Researcher: The target is chloroplastic translation initiation factor IF-1: MERQNLIEMEGVITESLPNAMFRVHLDNGFNVLAHISGKIRRNYIRILPGDRVKIELTPYDLTKGRITYRLRKR

The starting nanobody, numbered sequentially along its chain, is: QVQLVESGGGLVQPGGSLRLSCAASGFTLGNYFMIWVRQAPGKGPEWIAYIFKEFINTRDDSTKGRFTISRDNAKNTLYLQMTSLKPEDTALYYCARARQSPGGRPYRGPGTQVTVSS

A model of the two together, with the target as the first chain:
């Protein structure tokens, strides 16, 4: 998958799951299963339900994404 | 059965305009996340614009405000209005319906060729 063909979307974490996975309710109404990025992991950023995040996903599969950024306010 | 059929492509001179259509059948287009994607020879696919309900997003880094996505729910048809076309816009353009549930699958049409040349 080319990096140039990734969409960034915003949403709110609704559930923490095992293995650093999360359910995210996107602003457009979709719910996705997302994992944290290496950047999030390396910077020890804690992700909790209620947090607002940016995720990357492909235009062809809206069911899976990658959390790249925790936004400053919940 | 789900089908997507694009039309409206062709040969156009730089600076010209085209309106691409994507006729959908087998599902109600307005209930789904729909997207235009292009692929130039030898390059990977590049998303251009998407629409879902009232949410529209155009990829401004590559289209620079020249392309507009829309849909007509009565005709079950998706559109891409392209203006100020440039040679680098030359590509196969297709519409797609993204996979939206774990049990679902993506669909795309065969595409319509857009060639921008003198």
């Amino acid at each position: 998958m080319e990096r140039q063909n990734l969409i960034e979307m915003e949403g709110v974490i609704t559930e923490s799951l095992p293995n650093a996975m999360f359910r995210v309710h996107l602003d457009n109404g979709f719910n996705v299963l997302a994992h944290i990025s290496g950047k999030i992991r390396r910077n020890y950023i804690r992700i909790l339900p209620g947090d607002r995040v940016k995720i990357e996903l492909t235009p062809y599969d809206l069911t899976k994404g990658r959390i790249t950024y925790r936004l400053r306010k919940r | 059965q789900v089908q997507l059929v694009e039309s409206g492509g062709g040969l156009v001179q730089p600076g010209g305009s085209l309106r691409l259509s994507c006729a959908a059948s087998g599902f109600t287009l307005g209930n789904y996340f729909m997207i235009w994607v292009r692929q130039a020879p030898g390059k990977g696919p590049e998303w251009i614009a998407y629409i879902f309900k009232e949410f529209i997003n155009t990829r401004d880094d590559s289209t620079k405000g020249r392309f507009t996505i829309s849909r007509d729910n009565a005709k079950n048809t998706l559109y891409l209005q392209m203006t100020s076309l440039k040679p680098e816009d030359t590509a196969l353009y297709y519409c797609a319906r993204a996979r939206q549930s774990p049990g679902g699958r993506p669909y795309r049409g065969p595409g319509t060729q857009v060639t921008v040349s003198s």

Modeller: All structures and outcomes here come from computational predictions of the binding interface, not from measurements.

Researcher: Is the nanobody with Ala98 to Lys and Ser101 to Pro worse at binding than the starting baseline?

Modeller: Yes, it's predicted to be far worse. In the baseline's CDR3, Ala98 rests against target Tyr60 and Leu62, while Ser101 grazes target Thr63. The variant has no reliable pose, so its contacts are unknown. A long, charged lysine may suit that hydrophobic spot poorly, or proline may distort the loop.

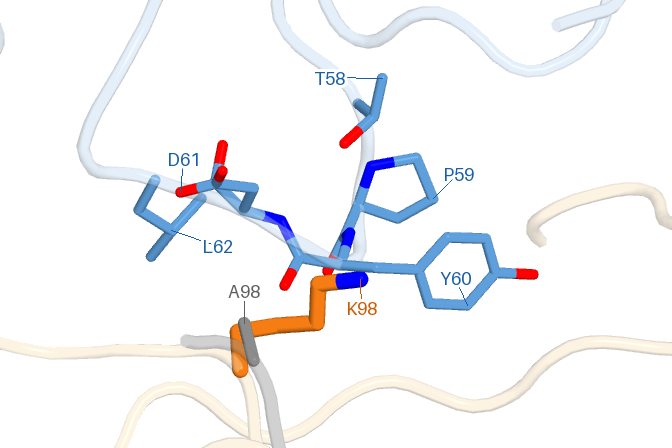
Ala98 to Lys is overlaid on the baseline pose near target Tyr60 and Leu62, with the old side chain gray, the new one orange and target residues blue. Only one of the repeated predictions is pictured each time, with dashes for its possible hydrogen bonds; the text counts only contacts that most of the models share.

Researcher: What happens to binding if we go with Phe33 to Met, Ile35 to Asp and Phe52 to Tyr?

Modeller: Predicted binding gets much weaker, with no dependable pose. In CDR1, Phe33 normally covers target Met9, Phe30 and Leu62, and Ile35 meets target Pro59. Phe52 in CDR2 also touches target Phe30. Burying aspartate's charge among these nonpolar groups could be costly, though the mutations aren't separated.

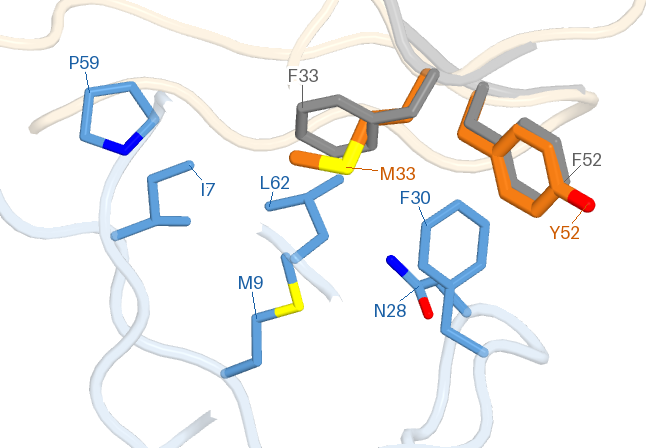
Phe33 to Met and Phe52 to Tyr are shown with target Met9, Phe30 and Leu62.

Researcher: Do Phe33 to Tyr and Gln100 to Ile improve binding?

Modeller: No, they make modelled binding worse. Tyr33 hydrogen-bonds to target Asn28 and keeps Leu62, but loses Met9 and Phe30. In CDR3, Ile100 touches target Phe30 as glutamine does, and binder Ala96 gains contact with target Tyr60. The gains apparently don't repay the lost hydrophobic packing.

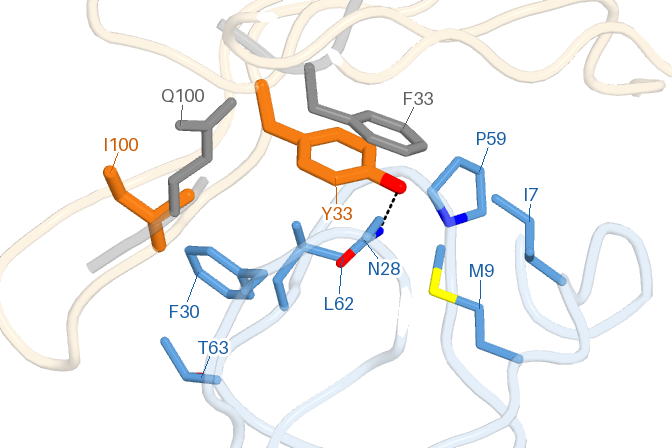
Phe33 to Tyr and Gln100 to Ile appear with target Met9, Asn28, Phe30 and Leu62.

Researcher: Is the design with Ile35 to Met and Phe55 to Ile worse than the baseline?

Modeller: Yes, it's predicted to be worse. Met35 reaches target Tyr60 as well as Pro59. In CDR2, Phe55 lies against target Asp27 and Asn28, whereas the smaller isoleucine keeps only Asn28. The binder's framework Tyr94 also loses its hydrogen bond to target Tyr60. Which change matters is unclear.

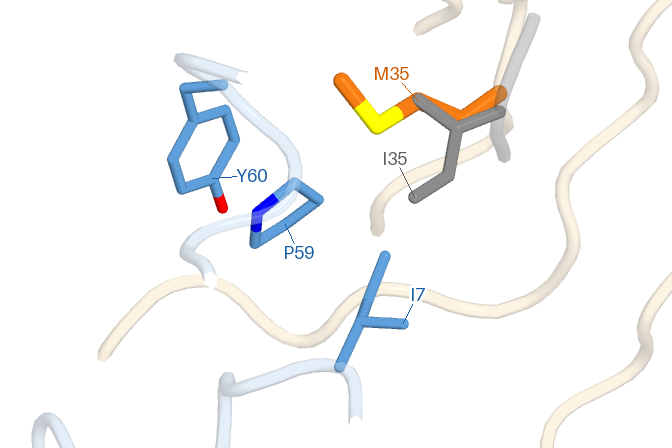
Ile35 to Met is shown beside target Ile7, Pro59 and Tyr60.

Researcher: What happens with Arg99 to Ala?

Modeller: Computed binding gets weaker. This CDR3 position keeps its backbone hydrogen bonds to target Tyr60 and Leu62 and still touches Asp61, but the salt bridge to Asp61 disappears. As this is the only mutation, it suggests that the charge pair adds something beyond the backbone pairing.

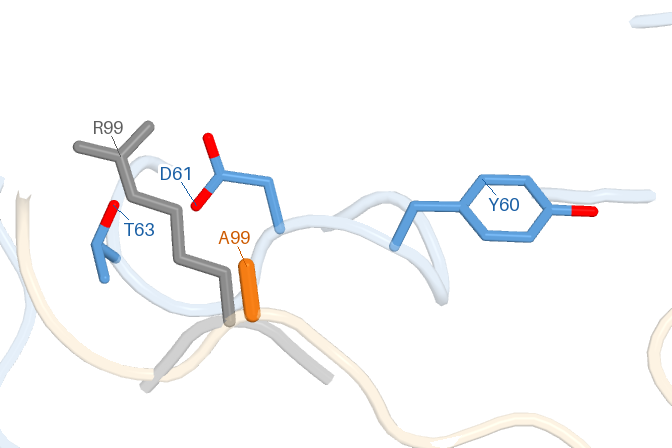
Arg99 to Ala appears with target Tyr60, Asp61 and Thr63.

Researcher: Does combining Tyr50 to Arg, Phe55 to Arg and Pro106 to Ala improve binding?

Modeller: No, the prediction is far worse, and no convincing pose emerges. In the baseline, CDR2's Tyr50 lies on target Ile7 and Met9, Phe55 meets target Asp27 and Asn28, and CDR3's Pro106 skims target Tyr60. Trading both rings for flexible, charged side chains probably sacrifices useful packing.

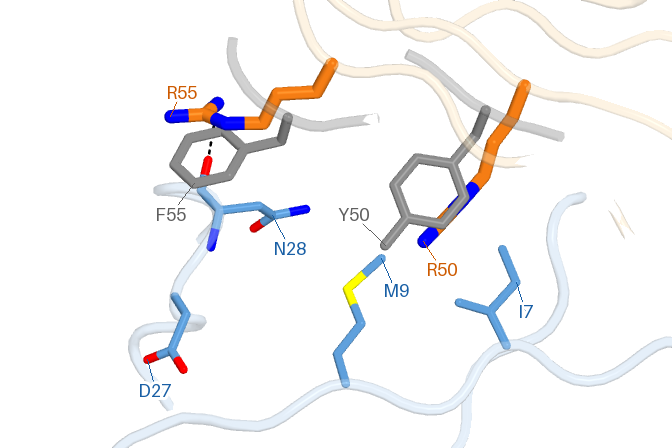
Tyr50 to Arg and Phe55 to Arg are drawn with target Ile7, Met9, Asp27 and Asn28.

Researcher: Is the Ala98 to Gly variant worse at binding than the baseline?

Modeller: No, they're predicted to be comparable. Without the methyl group, packing against target Tyr60 and Leu62 gives way to faint contact with Pro59 and Tyr60. Binder Tyr94 loses its bond to target Tyr60 too. Both losses seem tolerable, but the baseline keeps alanine.

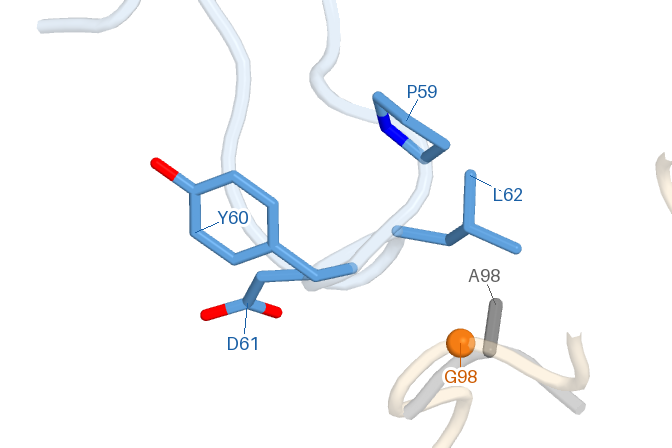
Ala98 to Gly is shown with target Pro59, Tyr60 and Leu62.

Researcher: What happens if we combine Ala98 to Gly, Gln100 to Gly and Ser101 to Asp?

Modeller: Modelled binding gets much weaker, and the binder can't be placed reliably. Gly98 alone is tolerated, which points to the other mutations or the combination. Gly100 removes the side chain that meets target Phe30, two glycines may loosen CDR3, and Asp101 adds charge where serine grazes target Thr63.

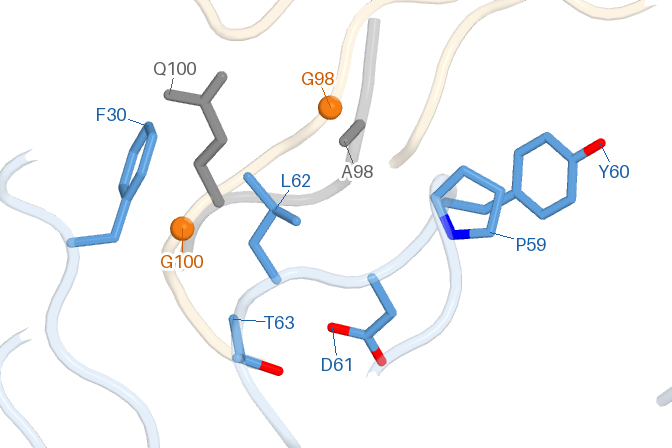
Gln100 to Gly and Ala98 to Gly are overlaid on the baseline pose near target Phe30, Tyr60 and Leu62.

Researcher: Do Arg99 to Leu, Gln100 to Phe and Ser101 to Trp improve binding?

Modeller: No, they make predicted binding far worse, leaving no trustworthy pose. Leucine cannot replace the salt bridge to target Asp61, and the large rings may not fit where glutamine and serine meet target Phe30 and Thr63.

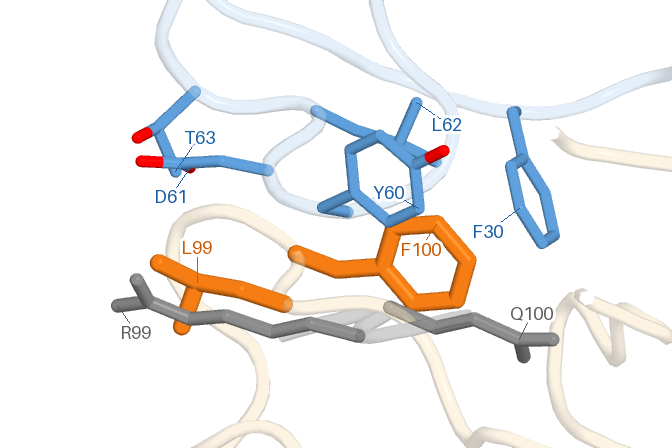
Arg99 to Leu and Gln100 to Phe appear with target Phe30, Asp61 and Leu62.

Researcher: Is the design with Leu29 to Ile, Asn57 to Ser and Ser101 to Glu worse than the baseline?

Modeller: No, the predictions are comparable, so the baseline stays. Positions 29 in CDR1 and 57 in CDR2 make no consistent target contact before or after. Glu101 brushes target Thr63 as serine does, suggesting this edge tolerates charge. Binder Phe33 loses contact with target Phe30 without an evident net cost.

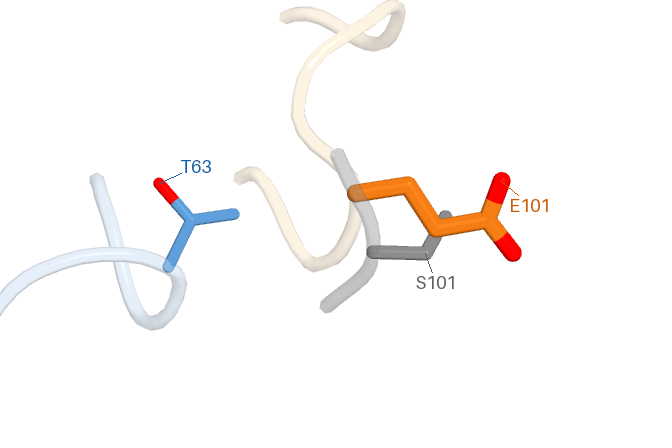
Ser101 to Glu is shown beside target Thr63.

Researcher: What happens to binding with Phe55 to Arg and Ala98 to Ile?

Modeller: It's expected to get much weaker, and the pose is unresolved. Arginine removes the ring lying against target Asp27 and Asn28, while branched isoleucine may crowd alanine's spot by target Tyr60 and Leu62. Either could be responsible.

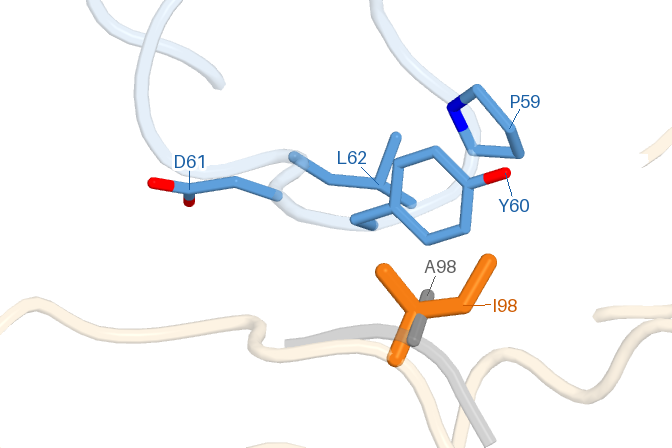
Ala98 to Ile is drawn with target Pro59, Tyr60 and Leu62.

Researcher: Do Leu29 to Ile, Phe52 to Tyr and Ser101 to Thr improve binding?

Modeller: No, they're roughly neutral in the prediction and aren't kept. Tyr52 retains target Phe30 and adds Asn28, Thr101 still only grazes target Thr63, and Ile29 has no stable contact. Binder Tyr94 loses its bond to target Tyr60. Tyr52 therefore seems an unlikely sole cause of the earlier drop with Met33 and Asp35.

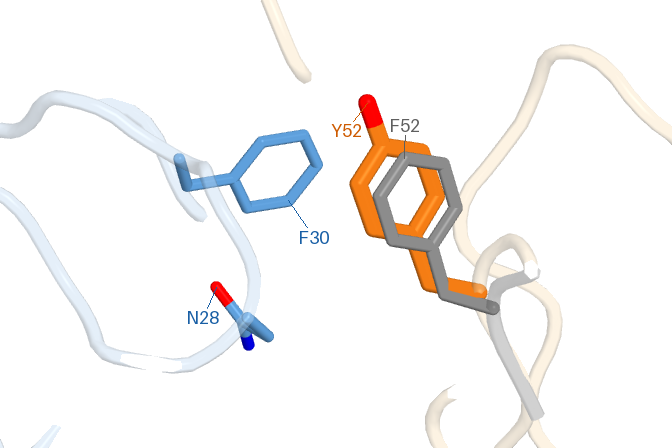
Phe52 to Tyr appears beside target Asn28 and Phe30.

Researcher: Is the design with Phe33 to Val, Ala98 to Phe and Gln100 to Val worse than the baseline?

Modeller: Yes, it's computed to be worse, and it docks differently. Val33 only skims target Ile7 and Leu62. Phe98 takes over Phe33's target partners Met9, Phe30 and Leu62, also reaching Ile7 and Leu57 and bonding to Asn28 through its backbone. Val100 shifts from target Phe30 to Asp27 and Asn28. The hydrophobic patch seems to attract a ring, but supplying it from CDR3 doesn't compensate here.

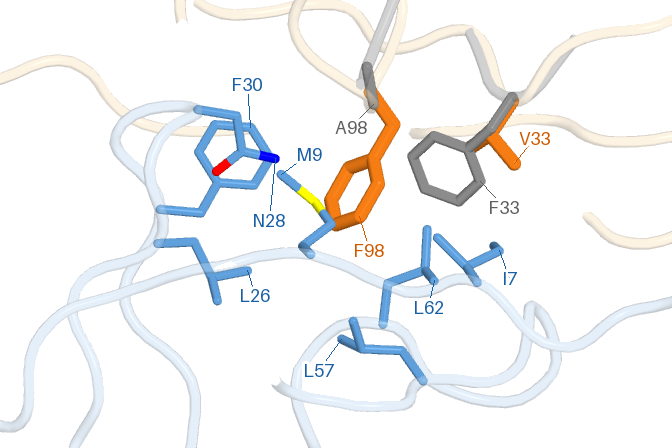
Ala98 to Phe and Phe33 to Val are shown near target Met9, Phe30 and Leu62, with the old binder overlaid on the new pose.

Researcher: What happens if we go with Asn57 to Lys and Thr58 to Ile?

Modeller: Predicted binding improves, and this becomes the baseline. Neither CDR2 position touches the target consistently, before or after. In the binder's framework, Pro45 gains a backbone hydrogen bond to target Asn5, while Tyr94 loses its bond to target Tyr60. These contacts don't clearly explain the gain.

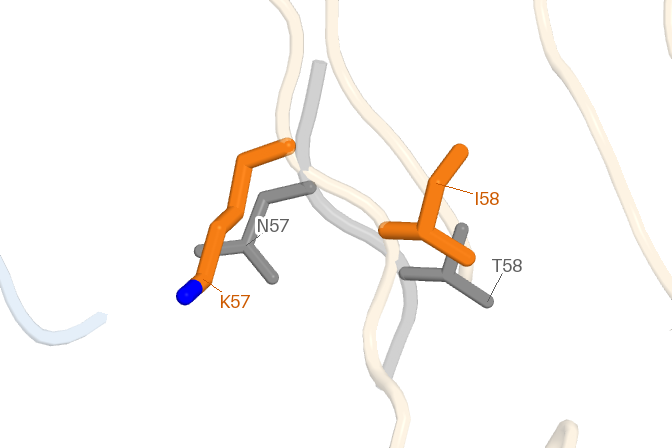
Asn57 to Lys and Thr58 to Ile are shown, with no target residue close enough to draw.

Researcher: Does adding Phe52 to Tyr, Phe55 to Glu and Pro106 to Ser improve binding?

Modeller: Yes, modelled binding improves, and all three join the baseline. Glu55 hydrogen-bonds to target Asn28, which phenylalanine merely rests against. Tyr52 keeps target Phe30, and Ser106, like proline, grazes target Tyr60. Giving the asparagine a polar partner plausibly helps, though that isn't isolated. The gain comes despite binder Arg99 approaching the similarly charged target Lys64, Pro45 losing its bond to target Asn5, and Tyr50 losing target Met9.

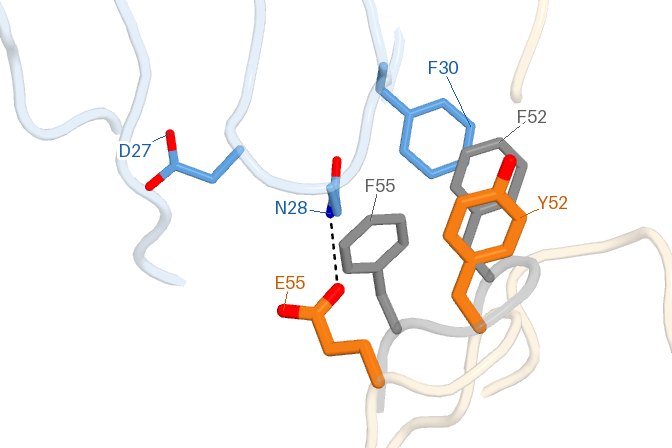
Phe52 to Tyr and Phe55 to Glu appear with target Asp27, Asn28 and Phe30.

Researcher: Is the Phe33 to Ser variant worse at binding than this baseline?

Modeller: Yes, it's predicted to be worse. Phe33 here covers target Ile7, Met9, Phe30 and Leu62, while small, polar serine hardly reaches the last two. Binder Ile35, Pro45 and Tyr50 gain contacts with target Tyr60, Asn5 and Met9, respectively, but apparently can't replace the ring.

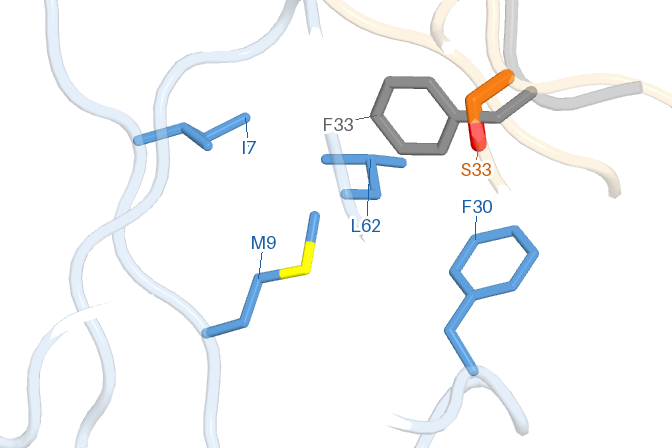
Phe33 to Ser is drawn with target Ile7, Met9, Phe30 and Leu62.

Researcher: What happens with Glu55 to Gln and Arg59 to Tyr?

Modeller: Computed binding gets much weaker. Gln55 touches target Asn28 without glutamate's hydrogen bond. In CDR2, Arg59's bond to the backbone of target Gln4 gives way to tyrosine packing against target Ile7. The binder's framework Trp47 also loses its bond to the backbone of target Leu6. Packing seems a poor substitute for these polar links, though the mutations share the blame in unknown measure.

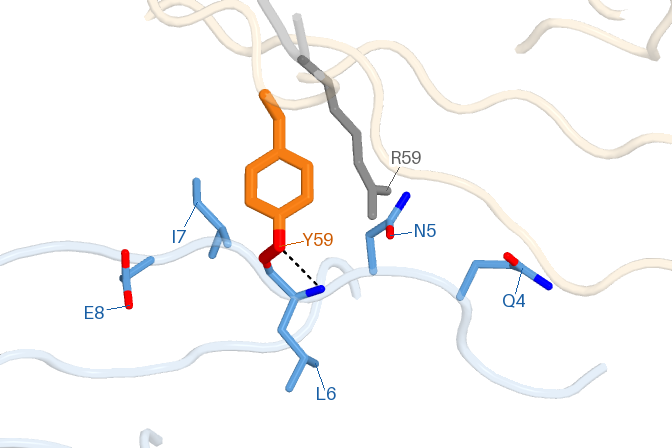
Arg59 to Tyr is shown with target Gln4, Asn5, Leu6 and Ile7.

Researcher: Does Ala98 to Pro improve binding to the target?

Modeller: Yes, it's predicted to, and it's kept. Proline retains alanine's contacts with target Tyr60 and Leu62 and adds Pro59. Binder Arg59 and the backbone of binder Pro45 both gain hydrogen bonds to target Asn5. The compact ring may fill the space while steadying the loop for neighbouring Arg99's backbone pairing.

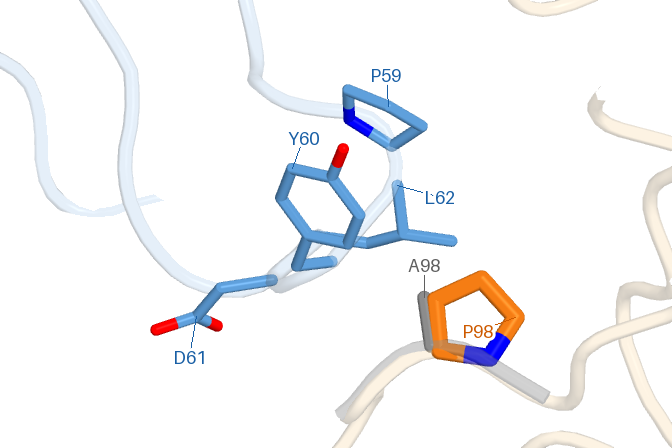
Ala98 to Pro appears with target Pro59, Tyr60 and Leu62.

Researcher: Which design is best overall?

Modeller: The one carrying Phe52 to Tyr, Phe55 to Glu, Asn57 to Lys, Thr58 to Ile, Ala98 to Pro and Pro106 to Ser. Its interface is confidently modelled, and it's predicted to bind far better than the start: QVQLVESGGGLVQPGGSLRLSCAASGFTLGNYFMIWVRQAPGKGPEWIAYIYKEEIKIRDDSTKGRFTISRDNAKNTLYLQMTSLKPEDTALYYCARPRQSPGGRSYRGPGTQVTVSS

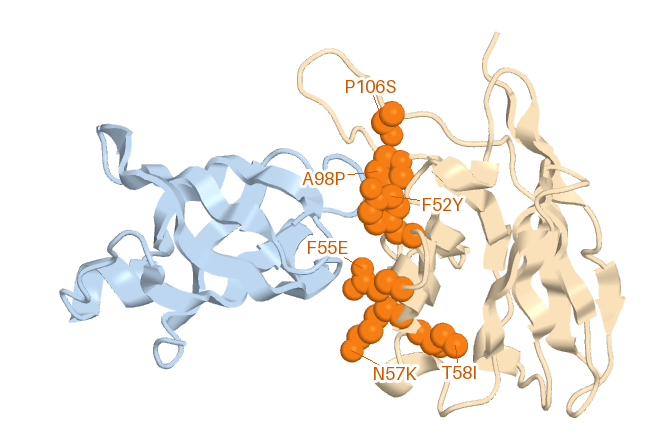
The final complex has the target in pale blue and the binder in pale orange, with mutated side chains as orange spheres.

Researcher: What does this target want from a binder?

Modeller: The predictions favor aromatic cover for its hydrophobic patch of Ile7, Met9, Phe30 and Leu62, supplied by binder Phe33, Tyr50 and Tyr52, with Gln100 alongside. At the target loop from Pro59 to Leu62, they favor a compact proline at binder position 98 and an arginine at 99, which pairs backbones with the loop and forms a salt bridge to target Asp61.

They also favor hydrogen-bonding partners around that patch: binder Glu55 for target Asn28, and binder Trp47, Arg59 and the Pro45 backbone for the target stretch from Gln4 to Leu6. Binder Lys57 and Ile58 help as a pair, for reasons that remain unclear.

In the binder, the predictions argue against shrinking Phe33 or removing Arg99's charge. Less certainly, because the mutations come in groups, they disfavor tyrosine at 33, charges at 35 and 50, arginine at 55, bulky residues at 98, and trading the hydrogen bonds at 55 and 59 for packing.